Sequence changes in a nanobody against a plant serine/threonine phosphatase

The starting design was a 120-residue nanobody (VHH), modelled with its CDR2 against a strand-rich face of a protein-serine/threonine phosphatase from Euphyllophyta.

Target sequence: MIQPNFWKDPEAAIRSAYSSTDKFILDNSMQLGPGGSTAVTAIVVDGKDLWVANIGDSRAVVCERGSANQITVDHEPHAERRRIEKQGGFVTTLPGDVPRVNGQLAVARAFGDQSLKAHLSSEPDVRHVPIDSTIDFVILASDGLWKVMKNEEAVNLAKSVKDPQAAAKLLTTEALARKSKDDISCIVIRFG

Starting nanobody: EVQLVESGGGLVQPGGSLRLSCAASGFTISGYRMAWFRQAPGKEREFVAESSTGGIKIYGASVVGRFTMSRDDSKNTVYLQMNSLRAEDTAVYYCAAARQGSDDKRLHYWGQGTLVTVSS

Predicted structure:
């Protein structure tokens, strides 16, 4: 959702959109179910400004001079343990597993997840990157990609293909070949 | 021994400007991601800006258009130019660094911080 005054205050518009999305999901949990979702968003303005927002472990990585540069930070339970504990929750890690909020959810921020919402944040990280000739493209993807592919590997695969749609398909195909066990979503945005 | 030393903090009126410096020793910043964070009283530490080894700048949304990060590898120093300062910019500002790596956004070295107070 883009509000009429986005260009006046892009941060506020993005935060409002994330808040409205979370409220909609929670208000409709009877029909949509009790689960949640992560997100990563990119908005390119005039080919010069990249606005990126994320919640959870969906991630954005740019190709800078042929190398990977991750521009978002994954919201992992360990990184937000202090906040979670202050709010009455806990972070545990069973042998052979990843850290989880209240033993359940592997991210510290998400939309929805009504039963865990008291310990999850729906606050996105919002960042701005000035685009110049050193940035070739950005990859946005869910953890279905990132669990099986390192940032540099993803950039190397994507840079071999000029068409962004074909690059995204190559990445999802490779994630499937590596037997990713999660849903895979991937978008490639090429600059210039 | 790795050291990051911030300087340039102080008291400034709203709308004013300050330039923070962070001098690095014990390593050469040319191989490092360099960053600024800030922490206001009673708040969580907040990302302000980062400069990659390849030249990309990443800014926290709250400082866009007002803060500019730069690095001078010949002086082993990074800078944060802060313009149009507001009361909410009051915080201790920390310089931080990590070796450039594809999958690791953690910052391993931190300075002691420099206080910026914006008050009228």
């Amino acid at each position: 959702m883009i509000q009429p005054n986005f260009w006046k205050d892009p941060e506020a518009a993005i935060r409002s959109a994330y808040s409205s999305t979370d409220k909609f999901i929670l208000d409709n949990s009877m029909q949509l179910g009790p689960g949640g979702s992560t997100a990563v968003t990119a908005i390119v303005v005039d080919g010069k400004d990249l606005w990126v927002a994320n919640i959870g472990d969906s991630r954005a990585v740019v190709c800078e001079r042929g190398s990977a540069n991750q521009i978002t930070v994954d919201h992992e339970p360990h990184a937000e343990r202090r906040r979670i504990e202050k709010q009455g929750g806990f972070v545990t890690t069973l042998p052979g597993d990843v850290p989880r909020v209240n033993g359940q959810l592997a991210v510290a921020r998400a939309f929805g997840d009504q039963s865990l919402k008291a310990h999850l944040s729906s606050e996105p990280d919002v960042r701005h990157v000035p685009i110049d000739s050193t940035i070739d493209f950005v990859i946005l993807a869910s953890d279905g990609l990132w669990k099986v592919m390192k940032n540099e590997e993803a950039v190397n695969l994507a840079k071999s293909v000029k068409d962004p749609q074909a690059a995204a398909k190559l990445l999802t195909t490779e994630a499937l070949a590596r037997k990713s066990k999660d849903d895979i979503s991937c978008i490639v945005i090429r600059f210039g | 021994e790795v050291q990051l030393v911030e300087s340039g903090g102080g008291l400034v009126q709203p709308g004013g400007s300050l330039r923070l410096s962070c001098a690095a020793s014990g390593f050469t910043i040319s191989g490092y991601r360099m960053a600024w964070f800030r922490q206001a009283p009673g708040k969580e530490r907040e990302f302000v800006a980062e400069s990659s080894t390849g030249g990309i700048k990443i800014y926290g949304a709250s400082v866009v258009g007002r803060f500019t990060m730069s690095r001078d590898d010949s002086k082993n120093t990074v800078y944060l130019q802060m313009n149009s300062l507001r009361a909410e910019d009051t915080a201790v500002y920390y310089c931080a660094a990590a070796r450039q790596g594809s999958d690791d956004k953690r910052l391993h070295y931190w300075g002691q911080g420099t206080l910026v107070t914006v008050s009228s």

Numbering runs sequentially along each chain, with no antibody scheme. All structures and binding changes here were predicted by computer, and none was measured.

The binder's Y59 and A61 paired backbone to backbone with the target's H128 and V126, while its S52 and the backbone of G54 to I56 hydrogen-bonded to the target's E64. Binder framework residues F47 and V64 lay against target R127 and W51, respectively. In CDR3, D103 reached the target's K150 and N151, and K105 its Q70. Each mutant was made from, and compared with, the best design so far, called the template.

Mutant 1. S52E, K57F and I58F changed CDR2. S52 had hydrogen-bonded to target E64, K57 had grazed target H128 to P130, and I58 had rested against target I71, R127 and V129. Predicted binding fell far behind the template. No reliable pose emerged. A glutamate facing E64 could be repelled, and phenylalanine might crowd position 58, but neither effect was isolated.

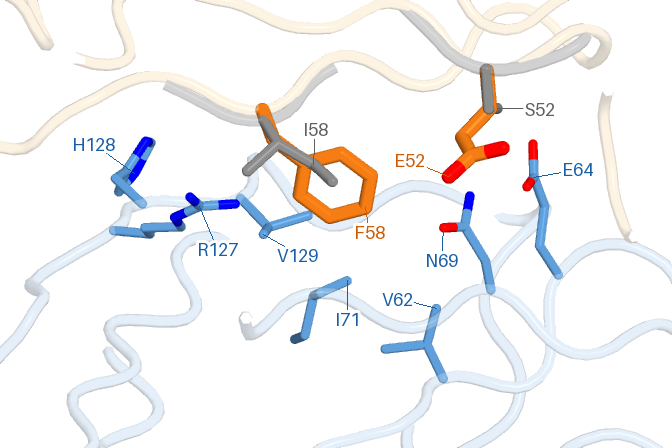
I58F and S52E overlaid on the earlier pose near target E64, I71 and R127, with old side chains gray, new ones orange and target residues blue. The close-ups each come from a single predicted structure, whose polar contacts are dashed; the text follows the consensus of the predictions, so the two can differ.

Mutant 2. D103N replaced the CDR3 aspartate that touched target K150 and hydrogen-bonded to N151. The mutant showed greatly reduced binding in the prediction and could not be placed with confidence. Asparagine is about the size of aspartate but neutral, so the negative charge beside K150 probably mattered.

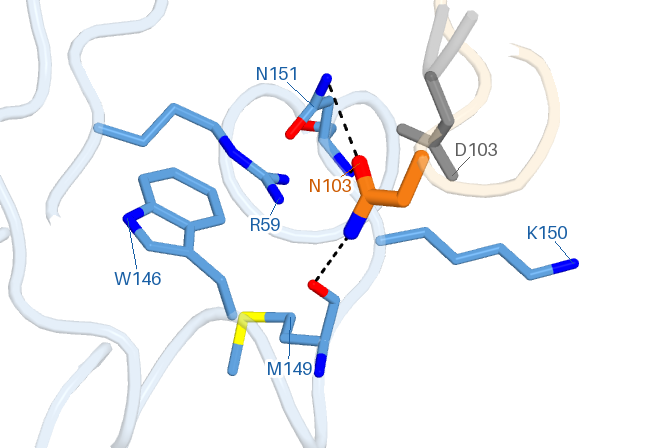
D103N near target K150 and N151.

Mutant 3. G54E, K57L and D103Y came together. G54 had bonded through its backbone to target E64 and R65, K57 had been peripheral, and D103 had held K150 and N151. This mutant probably bound far worse, and its pose was uncertain. Losing the charge at 103 may have been enough, though it also put an acid near target E64.

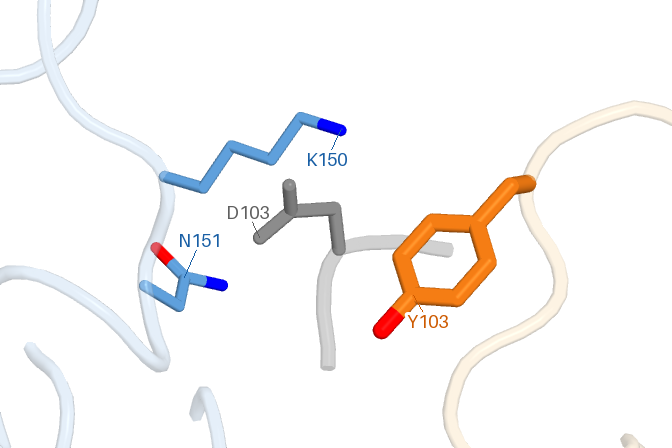
D103Y overlaid on the earlier pose beside target K150 and N151.

Mutant 4. I56L and D104N changed a residue in each of CDR2 and CDR3. I56 had lain against target E64 and I135, and D104 had no stable partner. The pair appeared highly favorable to predicted binding, and this mutant became the template. L56 kept the backbone bond to E64 and also reached target N69 and V129, while N104 hydrogen-bonded to target E76. Leucine branches farther from the backbone and may have filled this patch better, although either change could have contributed.

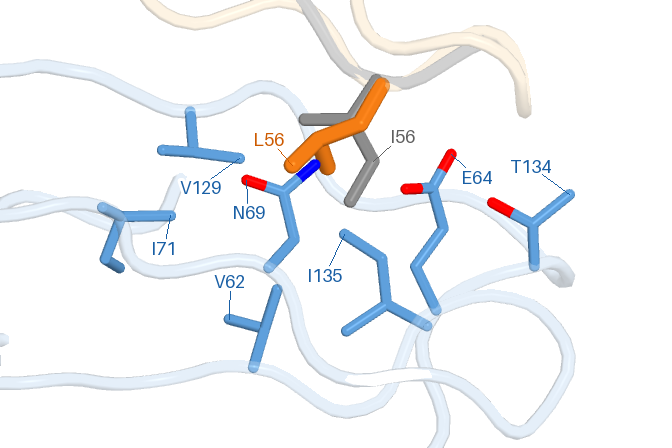
I56L among target E64, N69, V129 and I135.

Mutant 5. G54A added a methyl group where the backbone bonded to target R65, and I58V removed one from the side chain against target I71, R127 and V129. Afterward, the computed affinity was much lower. A54 touched E64 and R65 but lacked the bond to R65, and V58 kept the same neighbors. The loop may need glycine's backbone freedom, or valine may have fitted too loosely.

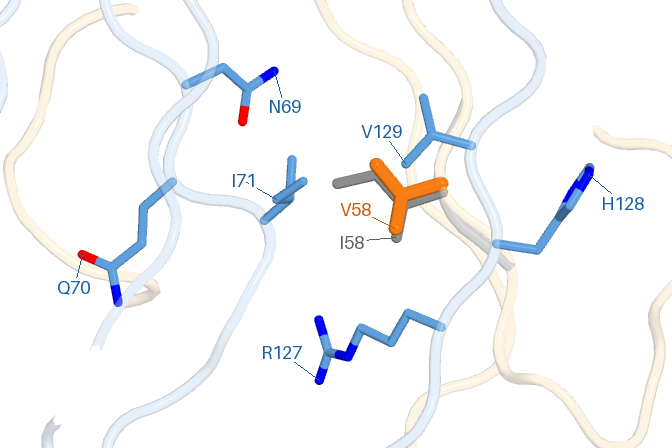
I58V beside target I71, R127 and V129.

Mutant 6. T28S changed a CDR1 residue with no lasting target contact. The mutant was predicted to come out about level with the template, which was retained. S28 made no stable contact either, as suits a conservative change away from the interface.

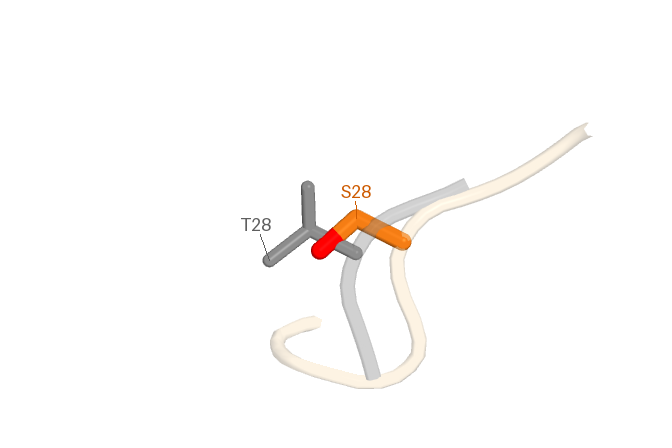
T28S, with no target residue close enough to draw.

Mutant 7. L107F enlarged a CDR3 residue that had no steady partner on the target. The mutant showed improved binding in the model and became the template. F107 also lacked a steady partner, so the contacts did not explain the gain. The ring might have supported the loop from within the nanobody.

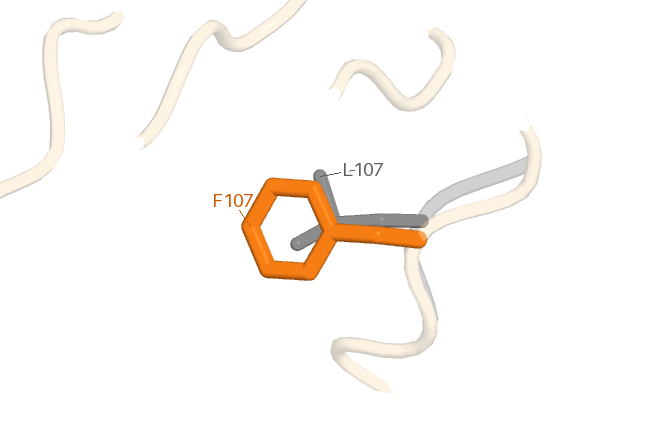
L107F, with no target residue within drawing range.

Mutant 8. L56I, Y59N and D103Y were combined. L56 had contacted target E64, N69, V129 and I135, Y59 had paired with H128 and leaned on P130, and D103 had bonded to N151. The mutant probably bound far worse. I56 kept leucine's contacts and added target V62. N59 still paired with H128 and made a further bond to it, but left P130, while Y103 only brushed Q70. The losses at P130 and N151 were the likelier causes.

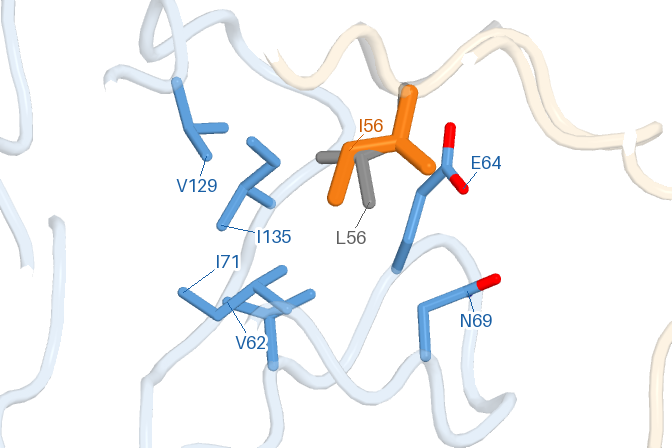
L56I among target V62, E64, N69, V129 and I135.

Mutant 9. S52K, G54N and Y59A replaced binder residues that had engaged target E64, R65, and H128 with P130, respectively. Together they seemed strongly unfavorable to modelled binding. K52 left E64 for N69 and Q70, N54 bonded to E64 and R65, and A59 kept the backbone pairing but lost P130. Elsewhere, binder S62 gained a bond to target E11, but G55 lost E64 and K105 lost Q70. The new bonds apparently did not compensate for the disturbed arrangement.

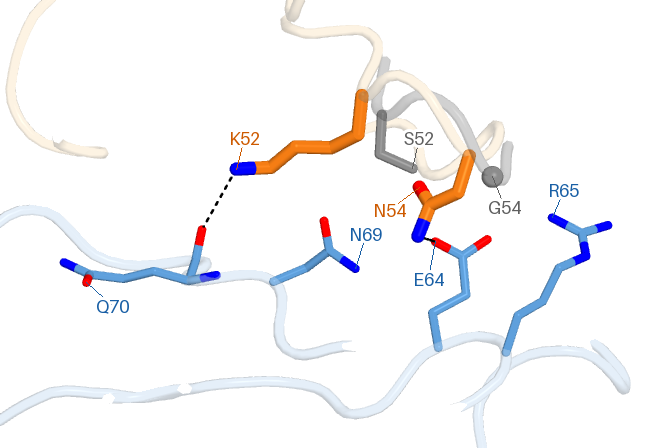
G54N and S52K near target E64, R65, N69 and Q70.

Mutant 10. S52H, G54W and L56W put rings at the CDR2 positions that had bonded to target E64 and R65 and covered V129 and I135. After these changes, the predicted affinity was far lower, and no dependable pose was found. So much bulk in one short loop probably prevented its close approach to E64.

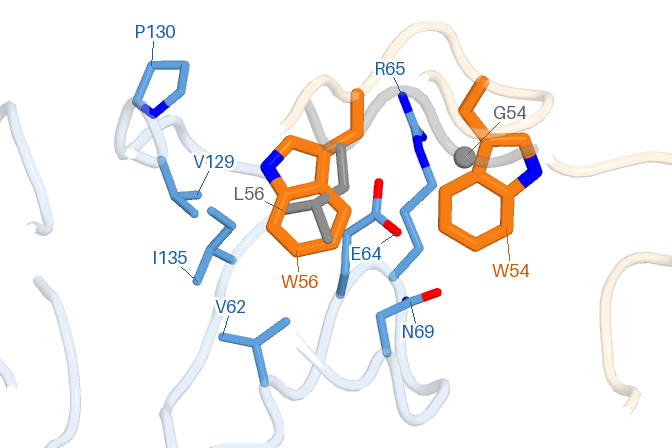
L56W and G54W near target E64, R65, V129 and I135.

Mutant 11. Y59W, K105R and R106Y were made together. Y59 had engaged target H128 and P130, K105 had held Q70 and touched V73 close to the like-charged R127, and R106 had no regular contact. The mutant was expected to come out behind the template. W59 preserved the tyrosine's contacts, and R105 kept Q70 and remained near R127 but lost V73. Y106 bonded to target E76, while binder S62 and D103 gained contacts with E11 and K150. Apart from the loss of V73, the contacts offered little explanation.

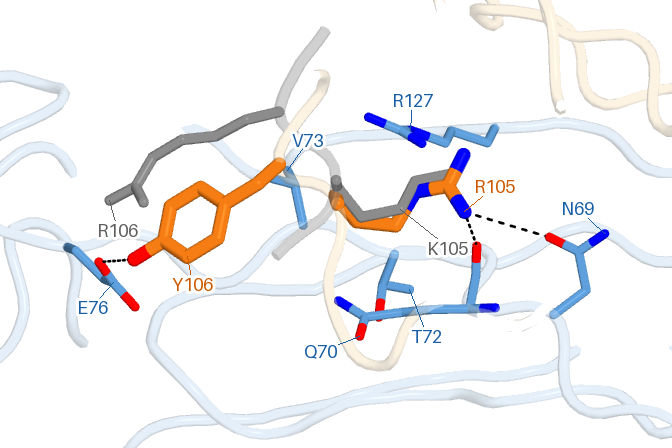
K105R and R106Y near target Q70, V73, E76 and R127.

Mutant 12. L56I and Q100L changed the leucine against target E64, N69, V129 and I135 and a CDR3 glutamine that skimmed A68 and N69. The mutant showed reduced binding in the prediction. I56 no longer reached N69 or V129, and L100 had no steady contact. This fitted a preference for leucine at 56, but Q100L was not separated from it, and isoleucine had reached both residues in mutant 8.

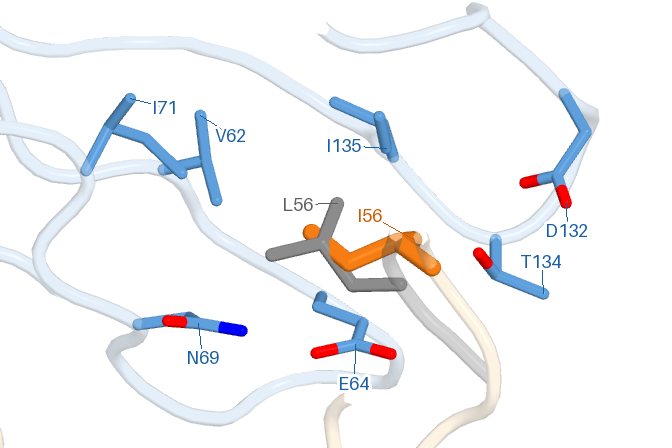
L56I near target E64, N69 and I135.

Mutant 13. I58D and D103N replaced the isoleucine against target I71, R127 and V129 and the aspartate bonded to N151. The mutant probably bound far worse, and the model gave no trustworthy pose. D103N had been very damaging alone, so the role of I58D was unclear, although a charge would be expected to sit poorly against I71 and V129.

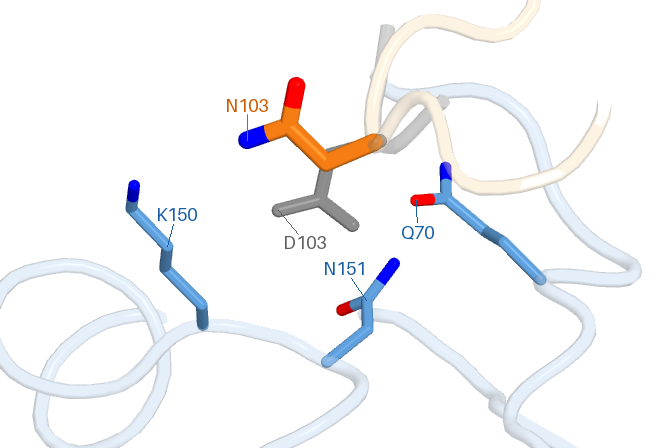
D103N overlaid on the earlier pose near target Q70, K150 and N151.

Mutant 14. Y59P changed the residue that paired with the backbone of target H128 and lay against P130. It appeared very unfavorable to computed binding, leaving no credible pose. Proline has no backbone NH and fits poorly in a paired strand, so it probably broke the pairing as well as removing the aromatic ring.

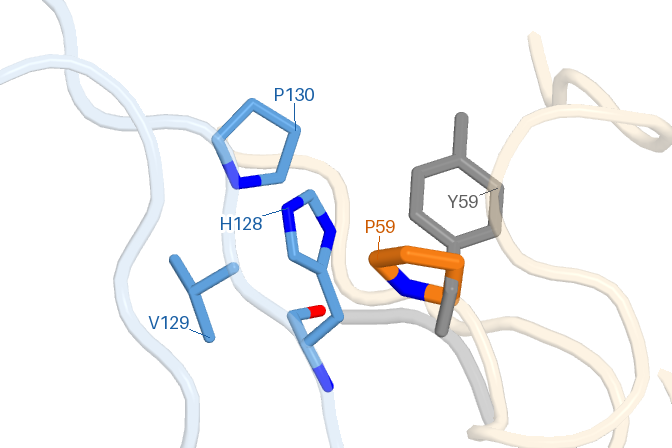
Y59P overlaid on the earlier pose beside target H128, V129 and P130.

Mutant 15. T53A, S102D and N104D changed residues with no steady target contact in the current template, where the bond from N104 to E76 no longer persisted. Afterward, the predicted affinity was higher, and this mutant became the template. None of the new residues made a stable contact, but binder D103 regained its bond to the backbone of target N151. The flanking aspartates may have repositioned it or added attraction to K150, though no change was tested alone.

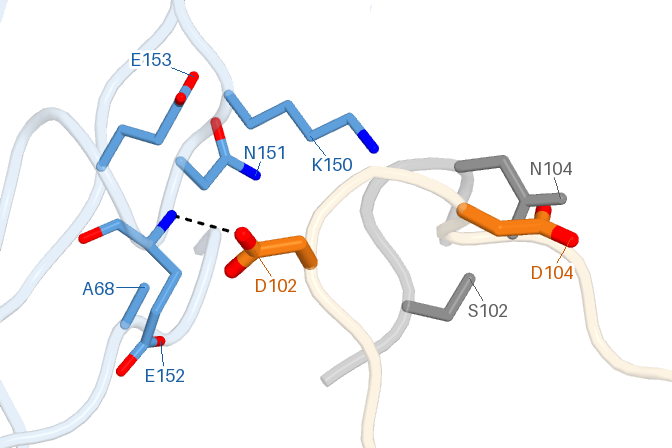
S102D and N104D near target K150, N151, E152 and E153.

Mutant 16. G54L, I58L and Y59R altered the binder's contacts with target R65, with I71, R127 and V129, and with H128 and P130, respectively. The mutant was predicted to come out behind the template. L54 kept the bond to R65 and touched E64, and binder A61 gained target W51, but L58 lost V129 and R59 lost P130. Thinner hydrophobic contact along the target strand was a plausible cause.

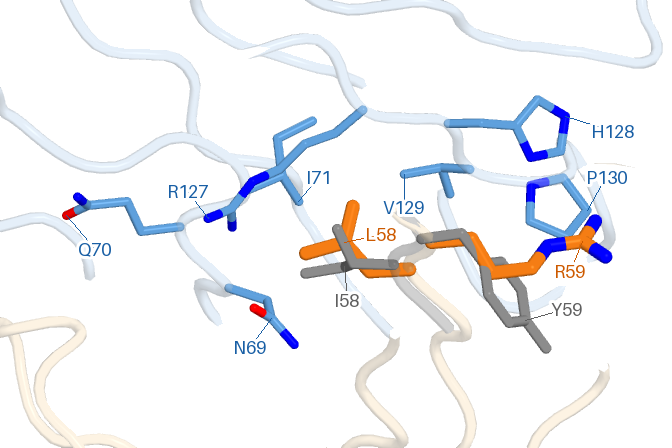
I58L and Y59R along target R127 to P130, with I71 nearby.

The best design overall was mutant 15, with a confidently modelled interface and predicted binding far better than the start. It carried T53A, I56L, S102D and L107F, with position 104 back at its original aspartate.

Final nanobody: EVQLVESGGGLVQPGGSLRLSCAASGFTISGYRMAWFRQAPGKEREFVAESSAGGLKIYGASVVGRFTMSRDDSKNTVYLQMNSLRAEDTAVYYCAAARQGDDDKRFHYWGQGTLVTVSS

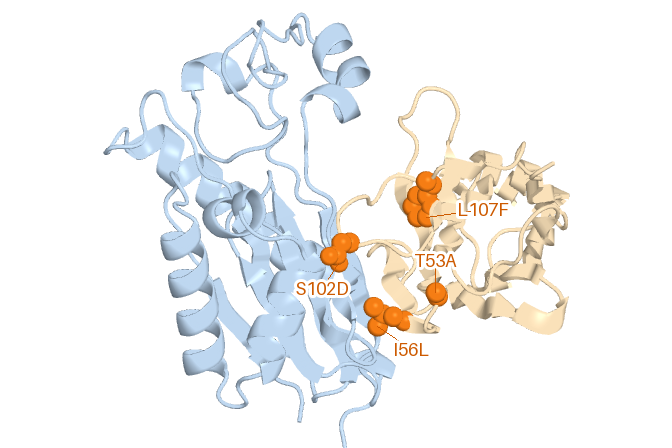
The final complex, with the target pale blue, the binder pale orange and side chains that differ from the start as orange spheres.

For this target, the predictions favored a binder that paired its backbone at 59 and 61 with target H128 and V126, with tyrosine at 59 covering P130. They favored aliphatic side chains beside that pairing: leucine at 56 against target V129 and I135, and isoleucine at 58 against I71, R127 and V129. Around target E64 and R65, they favored a compact loop with serine at 52 and glycine at 54 and 55. In CDR3, they favored aspartate at 103 by target K150 and N151, retained lysine at 105 against Q70 and V73, and rewarded phenylalanine at 107 despite its lack of steady contact.

The clearest things to avoid, each predicted to be very costly alone, were neutralizing D103 and putting proline at 59. Every mutant that replaced S52, G54 or I58 also fell behind, but always with other changes present, so those preferences were less certain.